Scientist: The target is ribosomal silencing factor RsfS from the Bacteroidota/Chlorobiota group.

Target sequence: MASPDQTSSPEPSLRRTPENPSPVLAARVADAMADKRAMNISVIDLREVSSMADFFVLGTGESDLQVKAIANGIADHVQETCGEEPWKREGTDHLQWVVLDYVDVVAHVFLPDKREHYRIDRLWGEADSEIVPEDGDASDLDLLQDRLQQSSDPA

Starting binder sequence: MSELEQALEYLLYMLGMQMEKFIIFLEETFKEKGGYDEEDLREIKKEIKFNGKIIKEIEEVVEELNQ

Structure prediction before any mutation:
Amino acid sequence: MASPDQTSSPEPSLRRTPENPSPVLAARVADAMADKRAMNISVIDLREVSSMADFFVLGTGESDLQVKAIANGIADHVQETCGEEPWKREGTDHLQWVVLDYVDVVAHVFLPDKREHYRIDRLWGEADSEIVPEDGDASDLDLLQDRLQQSSDPA
Amino acid sequence: MSELEQALEYLLYMLGMQMEKFIIFLEETFKEKGGYDEEDLREIKKEIKFNGKIIKEIEEVVEELNQ
């Protein structure tokens, strides 16, 4: 699996150090969506149904140009506030949906009809979710709030 | 592209992304621990169930495309 010599590019890893707790990262993603006026921003808590991500953050742009602006806004804001780049990004060629994968948090940005057509609610209907209020901060969501301080305590 | 074909494309991407993460998790865990403890096995079972839901939706979309 791994090379015995590590002179090449860094190996991918799914394990995070606790510098940026996933609830904080999810809130930053949602804030960036709101700054770009995404609609129907929601956070899905996957911690009980998957080990590969803690949260999905969903948002809707009304045009392909707005989807692109939201996706770029997420990448810029997360880099500026958390120092993180996506592990993967997909969908930038057609802009009907864009995924920015930060491992523990995955941002999904869709055109309005695509959330229904892609069966999003059927896939994740067992997970708890919250809608970010239009005038609210994502850090105020119950799903995110009870974890923010525990992750920052030094050992 | 039809709506069903677009749904299939998204579902295939989601399955691919989840499988890549799952493979990396299995490999990294074995490299670090030499095996899987009971918590690891619980996480593996959760991922198999989660991926199974995506596979079921893909099957349904494929069946609808054949109609």

Colleague: Every structure and binding outcome here comes from prediction, not measurement.

Scientist: What does M17F/E20G/F25V do to the starting binder?

Colleague: It is predicted to bind more weakly. In the parent, binder Met17 contacts target Asp101, Glu20 meets target Trp87 and Lys88, and Phe25 rests on target Met52. The mutant cannot be placed reliably, so the three effects cannot be separated.

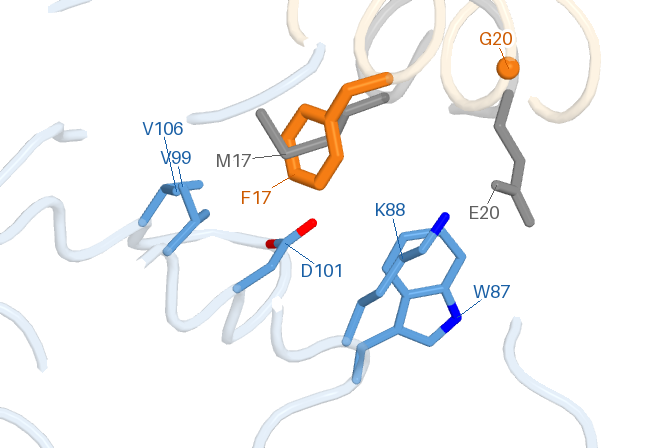
M17F and E20G near target Trp87, Lys88 and Asp101, with old side chains gray, new ones orange and target residues blue. In every panel, a dashed line is a polar contact in that particular model; only those that persist from model to model count as bonds in the text.

Scientist: What about M17S alone?

Colleague: That is predicted to be highly advantageous, and it becomes the parent. The methionine lay against target Asp101, whereas serine only grazes it and Trp87. Binder Lys21 also gains packing against target Val103. A small polar side chain may fit beside the aspartate better than a long hydrophobic one.

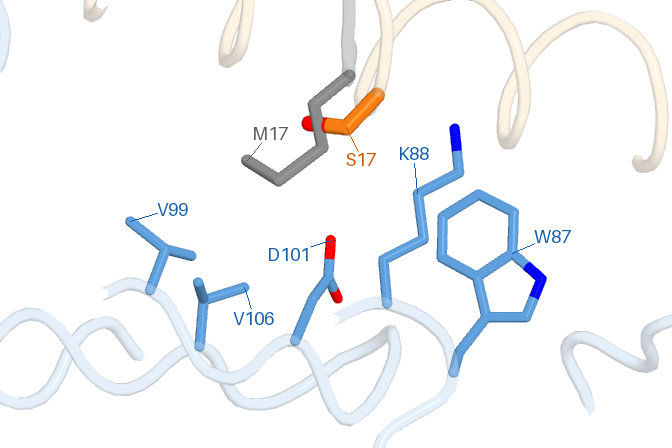
M17S beside target Trp87, Lys88 and Asp101.

Scientist: How does A7K/E9L fare?

Colleague: It is predicted to bind more tightly and is carried forward. Binder Lys7 lies against target Tyr118, as alanine did, while Leu9 has less contact with target Trp97 than glutamate had. Binder Gln6 gains hydrogen bonds to that tryptophan, which may help, but neither mutation can take the credit alone.

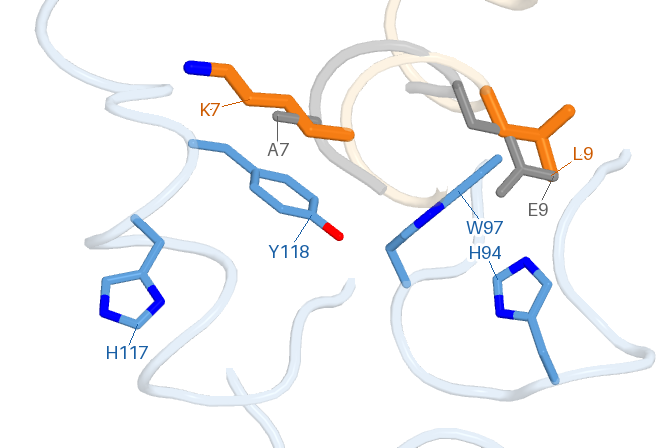
A7K and E9L near target Trp97 and Tyr118.

Scientist: And Y13F/S17T/E43D?

Colleague: The combination is predicted to be damaging. Binder Phe13 keeps the tyrosine's contacts with target Glu90 and Val99, and Thr17 reaches target Lys88. The shorter Asp43 loses a hydrogen bond to target Ser51, one plausible contributor.

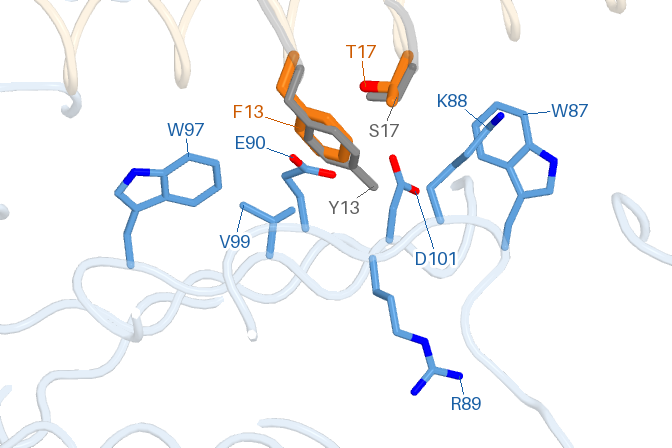
Y13F and S17T near target Lys88, Glu90 and Val99.

Scientist: What happens with Y13D/F50H?

Colleague: Binding is predicted to be far weaker, with no dependable model of the complex. Aspartate would put a negative charge where binder Tyr13 meets target Glu90. Histidine would bring polarity to the spot where binder Phe50 meets target Val49, Phe56 and Trp124. Either could be costly.

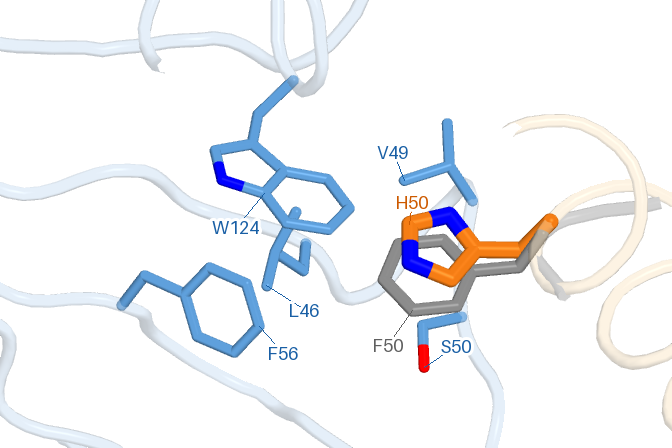
F50H laid onto the parent's pose, near target Val49, Phe56 and Trp124.

Scientist: What does E20G do by itself?

Colleague: It is predicted to be damaging. Binder Glu20 lies against target Trp87 and forms a salt bridge with target Lys88, and glycine keeps neither contact. Its flexibility may also loosen the binder's first helix.

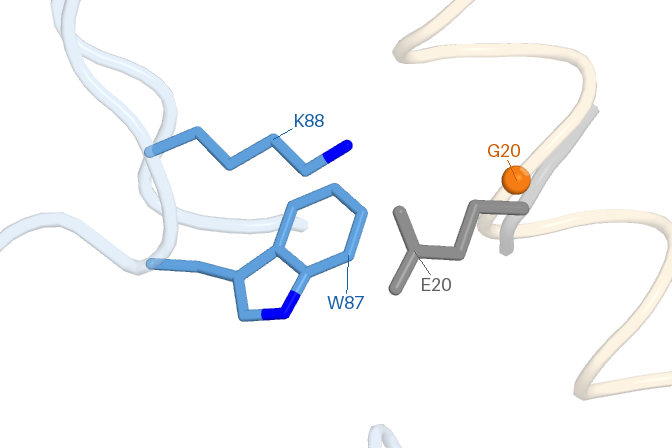
E20G beside target Trp87 and Lys88.

Scientist: How about K7A/Y13T?

Colleague: This mutant is predicted to bind more weakly. Binder Ala7 loses the lysine's contact with target Tyr118, and Thr13 exchanges target Val99 for Trp97 while keeping Glu90. Binder Gln6 also loses its hydrogen bonds to target Trp97, so that end of the helix may be less well anchored.

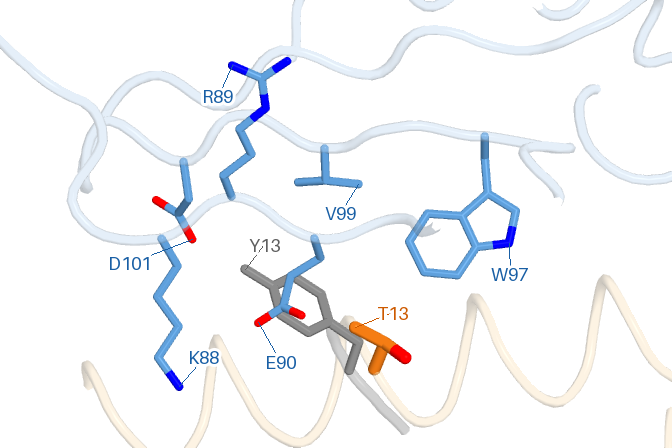
Y13T near target Glu90, Trp97 and Val99.

Scientist: And Y13T/M14I/E60K?

Colleague: It is predicted to be advantageous and becomes the parent. Binder Thr13 again meets target Glu90 and Trp97. Ile14 keeps the methionine's contacts with target Val99 and His108 but gives up Phe56, and binder position 60 has no stable contact before or after. Threonine has now appeared with opposite outcomes, so the accompanying mutations seem to matter, though the contacts do not single one out.

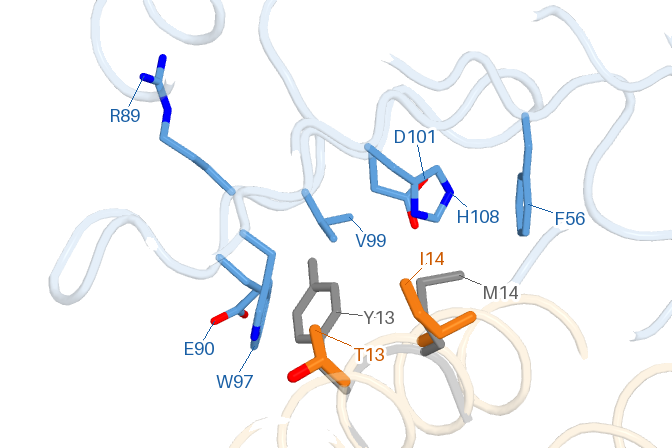
M14I and Y13T near target Phe56, Trp97, Val99 and His108.

Scientist: What comes of I24F/K46L/E47S?

Colleague: It is predicted to be severely damaging, and its placement is uncertain. In the parent, binder Ile24 touches target Leu14, while Lys46 and Glu47 hydrogen-bond to the target loop from Arg47 to Met52. Leucine's side chain cannot make such bonds and serine may be too short, so the hold on that loop probably suffers.

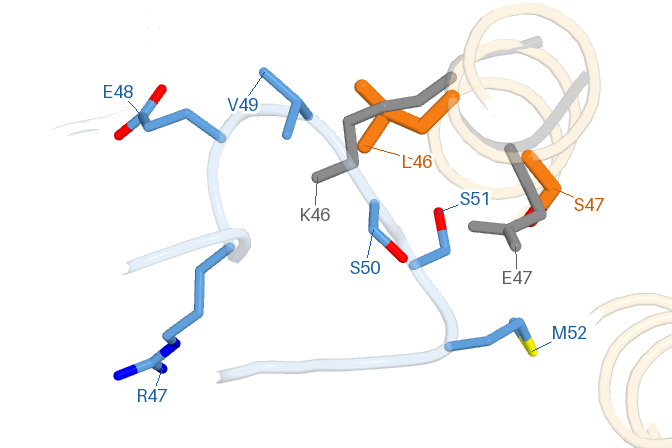
K46L and E47S laid onto the parent's pose, along target Arg47 to Met52.

Scientist: What about E20P?

Colleague: Weaker binding is predicted. Binder Pro20 still touches target Trp87 but loses the salt bridge to Lys88. Proline also lacks the backbone hydrogen that helical bonding needs, so the cost may lie in the helix itself.

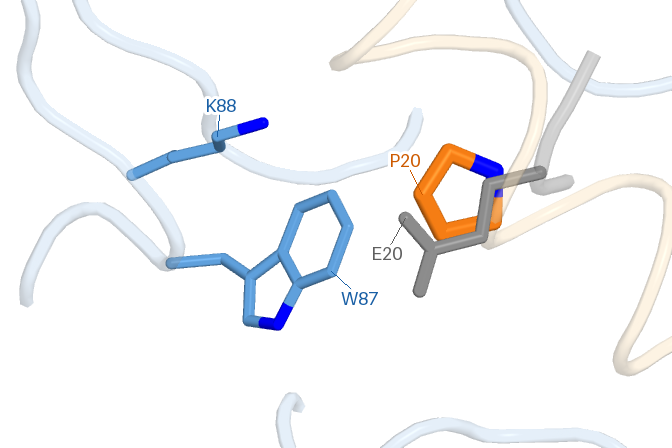
E20P beside target Trp87 and Lys88.

Scientist: How does E3M/Y10T/K46N compare with the parent?

Colleague: It is predicted to bind much more weakly. Binder Tyr10 nestles among target Trp97, Val99, Phe110, Tyr118 and Ile120 and hydrogen-bonds to His108, whereas threonine retains only Trp97. Binder Met3 trades a salt bridge with target Lys114 for contact with Glu116, and Asn46 merely brushes target Val49. Removing the aromatic ring looks costly, but it is not tested alone.

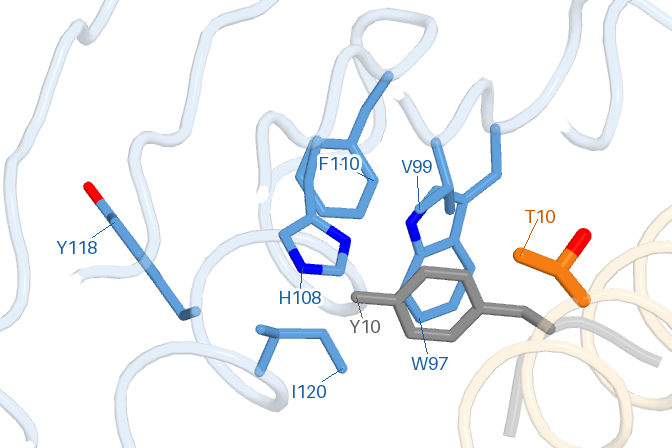
Y10T among target Trp97, His108, Phe110 and Tyr118.

Scientist: And F22W/F50E?

Colleague: That pair is predicted to be very damaging, with no reliable bound arrangement. Binder Phe22 rests on target Met52, where tryptophan would need more room. Glutamate in place of binder Phe50 would put a charge among target Leu46, Val49, Phe56 and Trp124, probably a poor match for that hydrophobic patch.

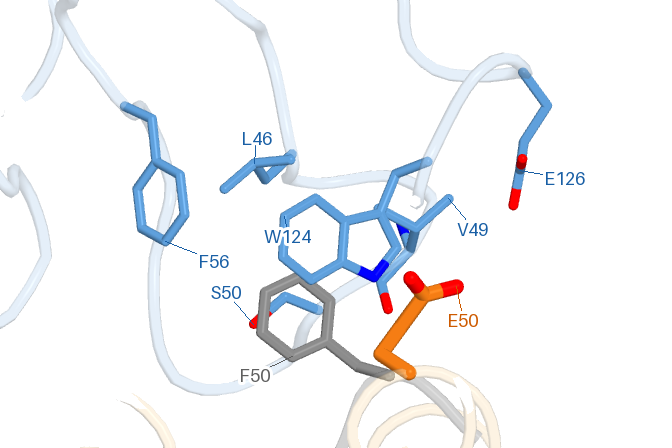
F50E laid onto the parent's pose, near target Leu46, Phe56 and Trp124.

Scientist: What does K7M/E43D do?

Colleague: It is predicted to bind more weakly. Binder Met7 only skims target Tyr118, losing the backbone hydrogen bond seen with lysine, and binder Tyr10 loses contact with the same residue. Asp43 again drops a hydrogen bond to target Ser51. Either site could account for the decline.

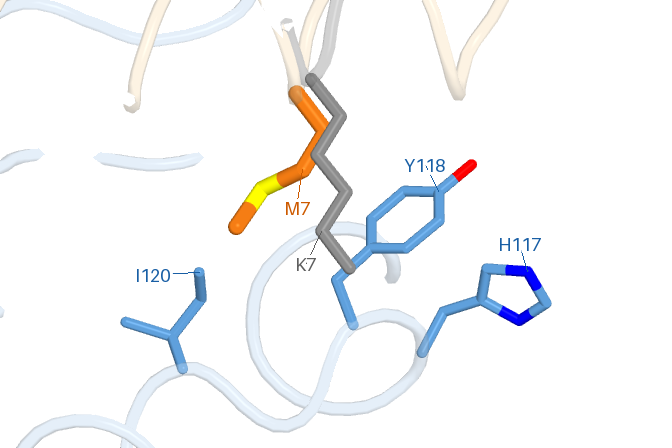
K7M near target His117, Tyr118 and Ile120.

Scientist: What about Q18I?

Colleague: This single mutation is predicted to be highly damaging. Binder Gln18 has only glancing contact with target Ser50, Met52, Ala53, Asp101 and Val106, and the mutant cannot be positioned with confidence. The contacts do not explain so large an effect, although a branched, nonpolar side chain might fit poorly here.

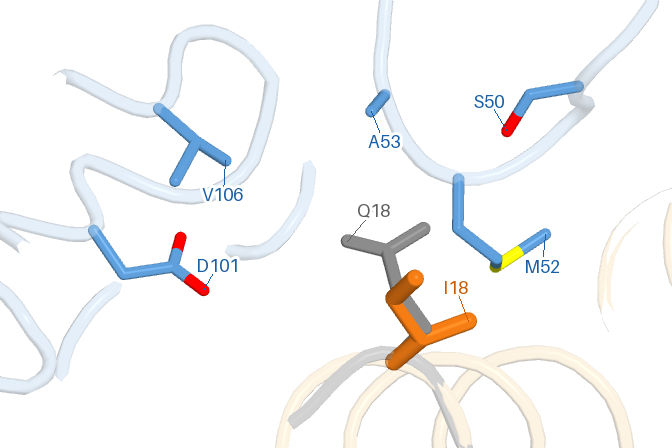
Q18I laid onto the parent's pose, near target Met52, Asp101 and Val106.

Scientist: How does K7I/I14L/E43A turn out?

Colleague: It is predicted to be damaging. Binder Ile7 touches target His117 and Tyr118 but loses the backbone hydrogen bond to the latter. Leu14 exchanges target Val99 for Phe56, and Ala43 keeps only the backbone hydrogen bond to target Ser51. New hydrogen bonds from binder Gln18 and Glu47 apparently do not compensate.

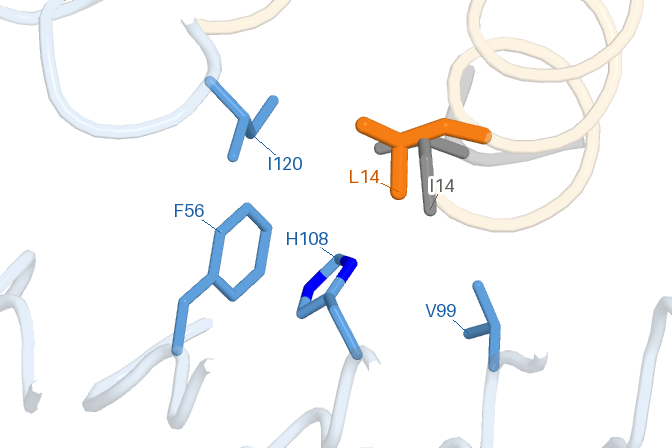
I14L near target Phe56, Val99 and His108.

Scientist: And K7A/S17M/I24V?

Colleague: Much weaker binding is predicted. Binder Ala7 still touches target Tyr118, without the backbone hydrogen bond, and Val24 keeps target Leu14. Met17 presses against target Glu90, Val99 and Asp101, making more contact than serine did. Given the result for M17S alone, methionine probably crowds this partly acidic surface, though the other mutations may contribute.

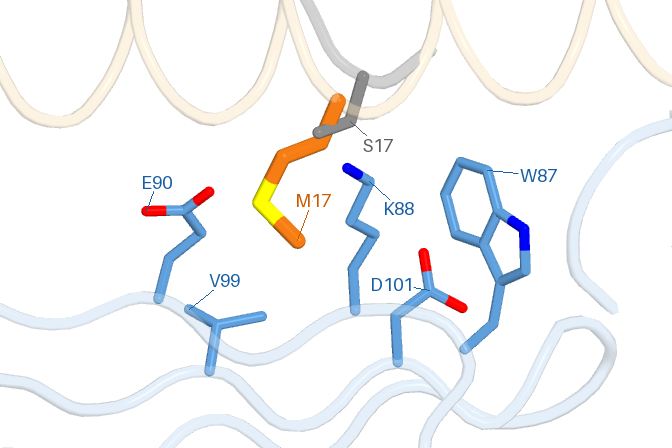
S17M near target Glu90, Val99 and Asp101.

Scientist: What happens with Q6T/I54F?

Colleague: The mutant is predicted to bind far more weakly. Binder Thr6 gains contact with target Lys114 but loses the glutamine's packing and hydrogen bond with Trp97. Binder Phe54 adds target Phe56 and Leu123 to the isoleucine's contact with Trp124. Lost reach at the first site or excess bulk at the second could be responsible.

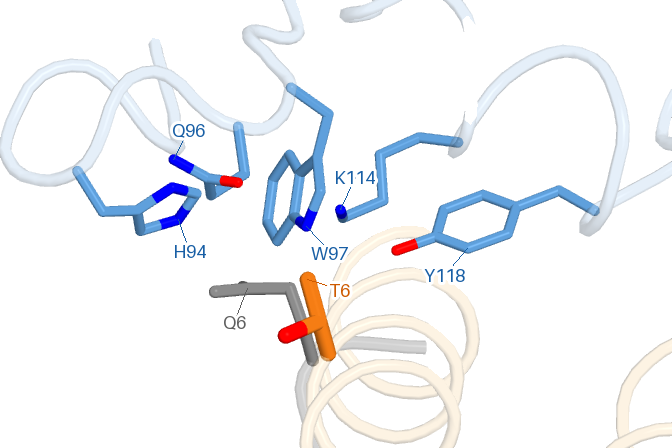
Q6T near target Gln96, Trp97, Lys114 and Tyr118.

Scientist: What about K46F?

Colleague: It is predicted to be severely damaging, leaving no trustworthy model of the complex. Binder Lys46 runs along target Glu48 to Ser51 and hydrogen-bonds to the backbone of Arg47. A phenyl ring cannot donate that bond and probably follows the loop less easily.

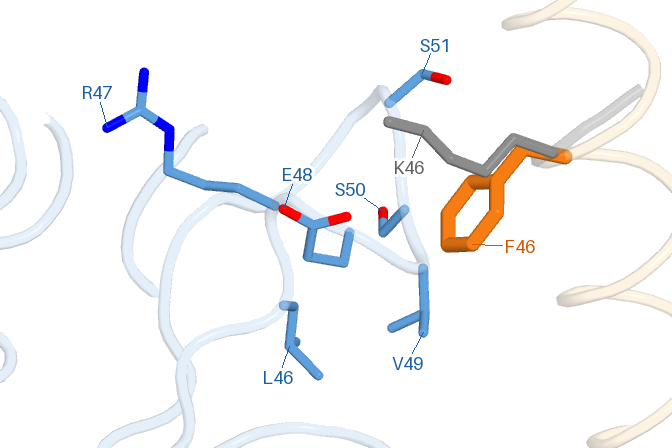
K46F laid onto the parent's pose, along target Leu46 to Ser51.

Scientist: And E20N?

Colleague: It is predicted to be tolerated, with about the same binding, and the parent stays. Binder Asn20 keeps contact with target Trp87 without the salt bridge to Lys88. That suggests the charge is dispensable, and that glycine and proline suffer for other reasons, perhaps because both destabilize helices.

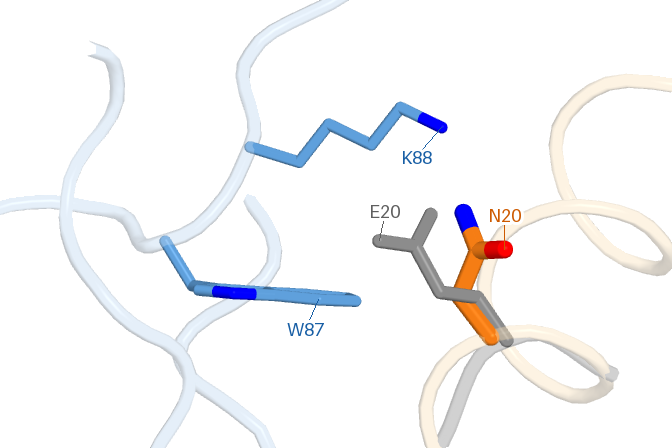
E20N beside target Trp87 and Lys88.

Scientist: Which design is best overall?

Colleague: The one carrying A7K/E9L/Y13T/M14I/S17 in its first helix, with that serine coming from M17S, and E60K in its second. It is predicted to bind far more tightly than the start, with a confidently modelled interface.

Its sequence: MSELEQKLLYLLTILGSQMEKFIIFLEETFKEKGGYDEEDLREIKKEIKFNGKIIKEIEKVVEELNQ

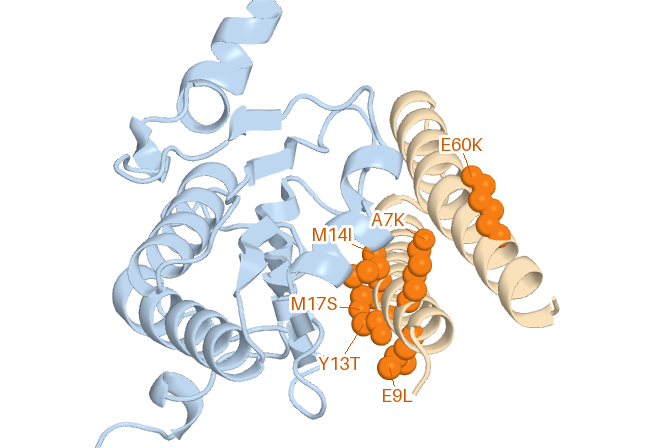
The final complex, with the target pale blue, the binder pale orange and side chains that differ from the start as orange spheres.

Scientist: What does this target want from a binder?

Colleague: The predictions favor two aromatic anchors: binder Tyr10 among target Trp97, His108 and Phe110, and binder Phe50 against target Phe56 and Trp124. They also favor long polar side chains, with binder Glu43, Lys46 and Glu47 bonding to the target loop from Arg47 to Met52, and binder Gln6 and Lys7 meeting target Trp97 and Tyr118. Except for Lys46, that evidence comes from combined mutations. Binder Lys21 pairs with target Asp101 but is never varied.

The clearest single preference is for a small serine over methionine at binder position 17. Position 18 favors glutamine over isoleucine, and position 20 accepts glutamate or asparagine against target Trp87. The predictions argue against glycine or proline there, against a hydrophobic replacement for binder Lys46 and, less directly, against polar substitutes for the aromatic anchors.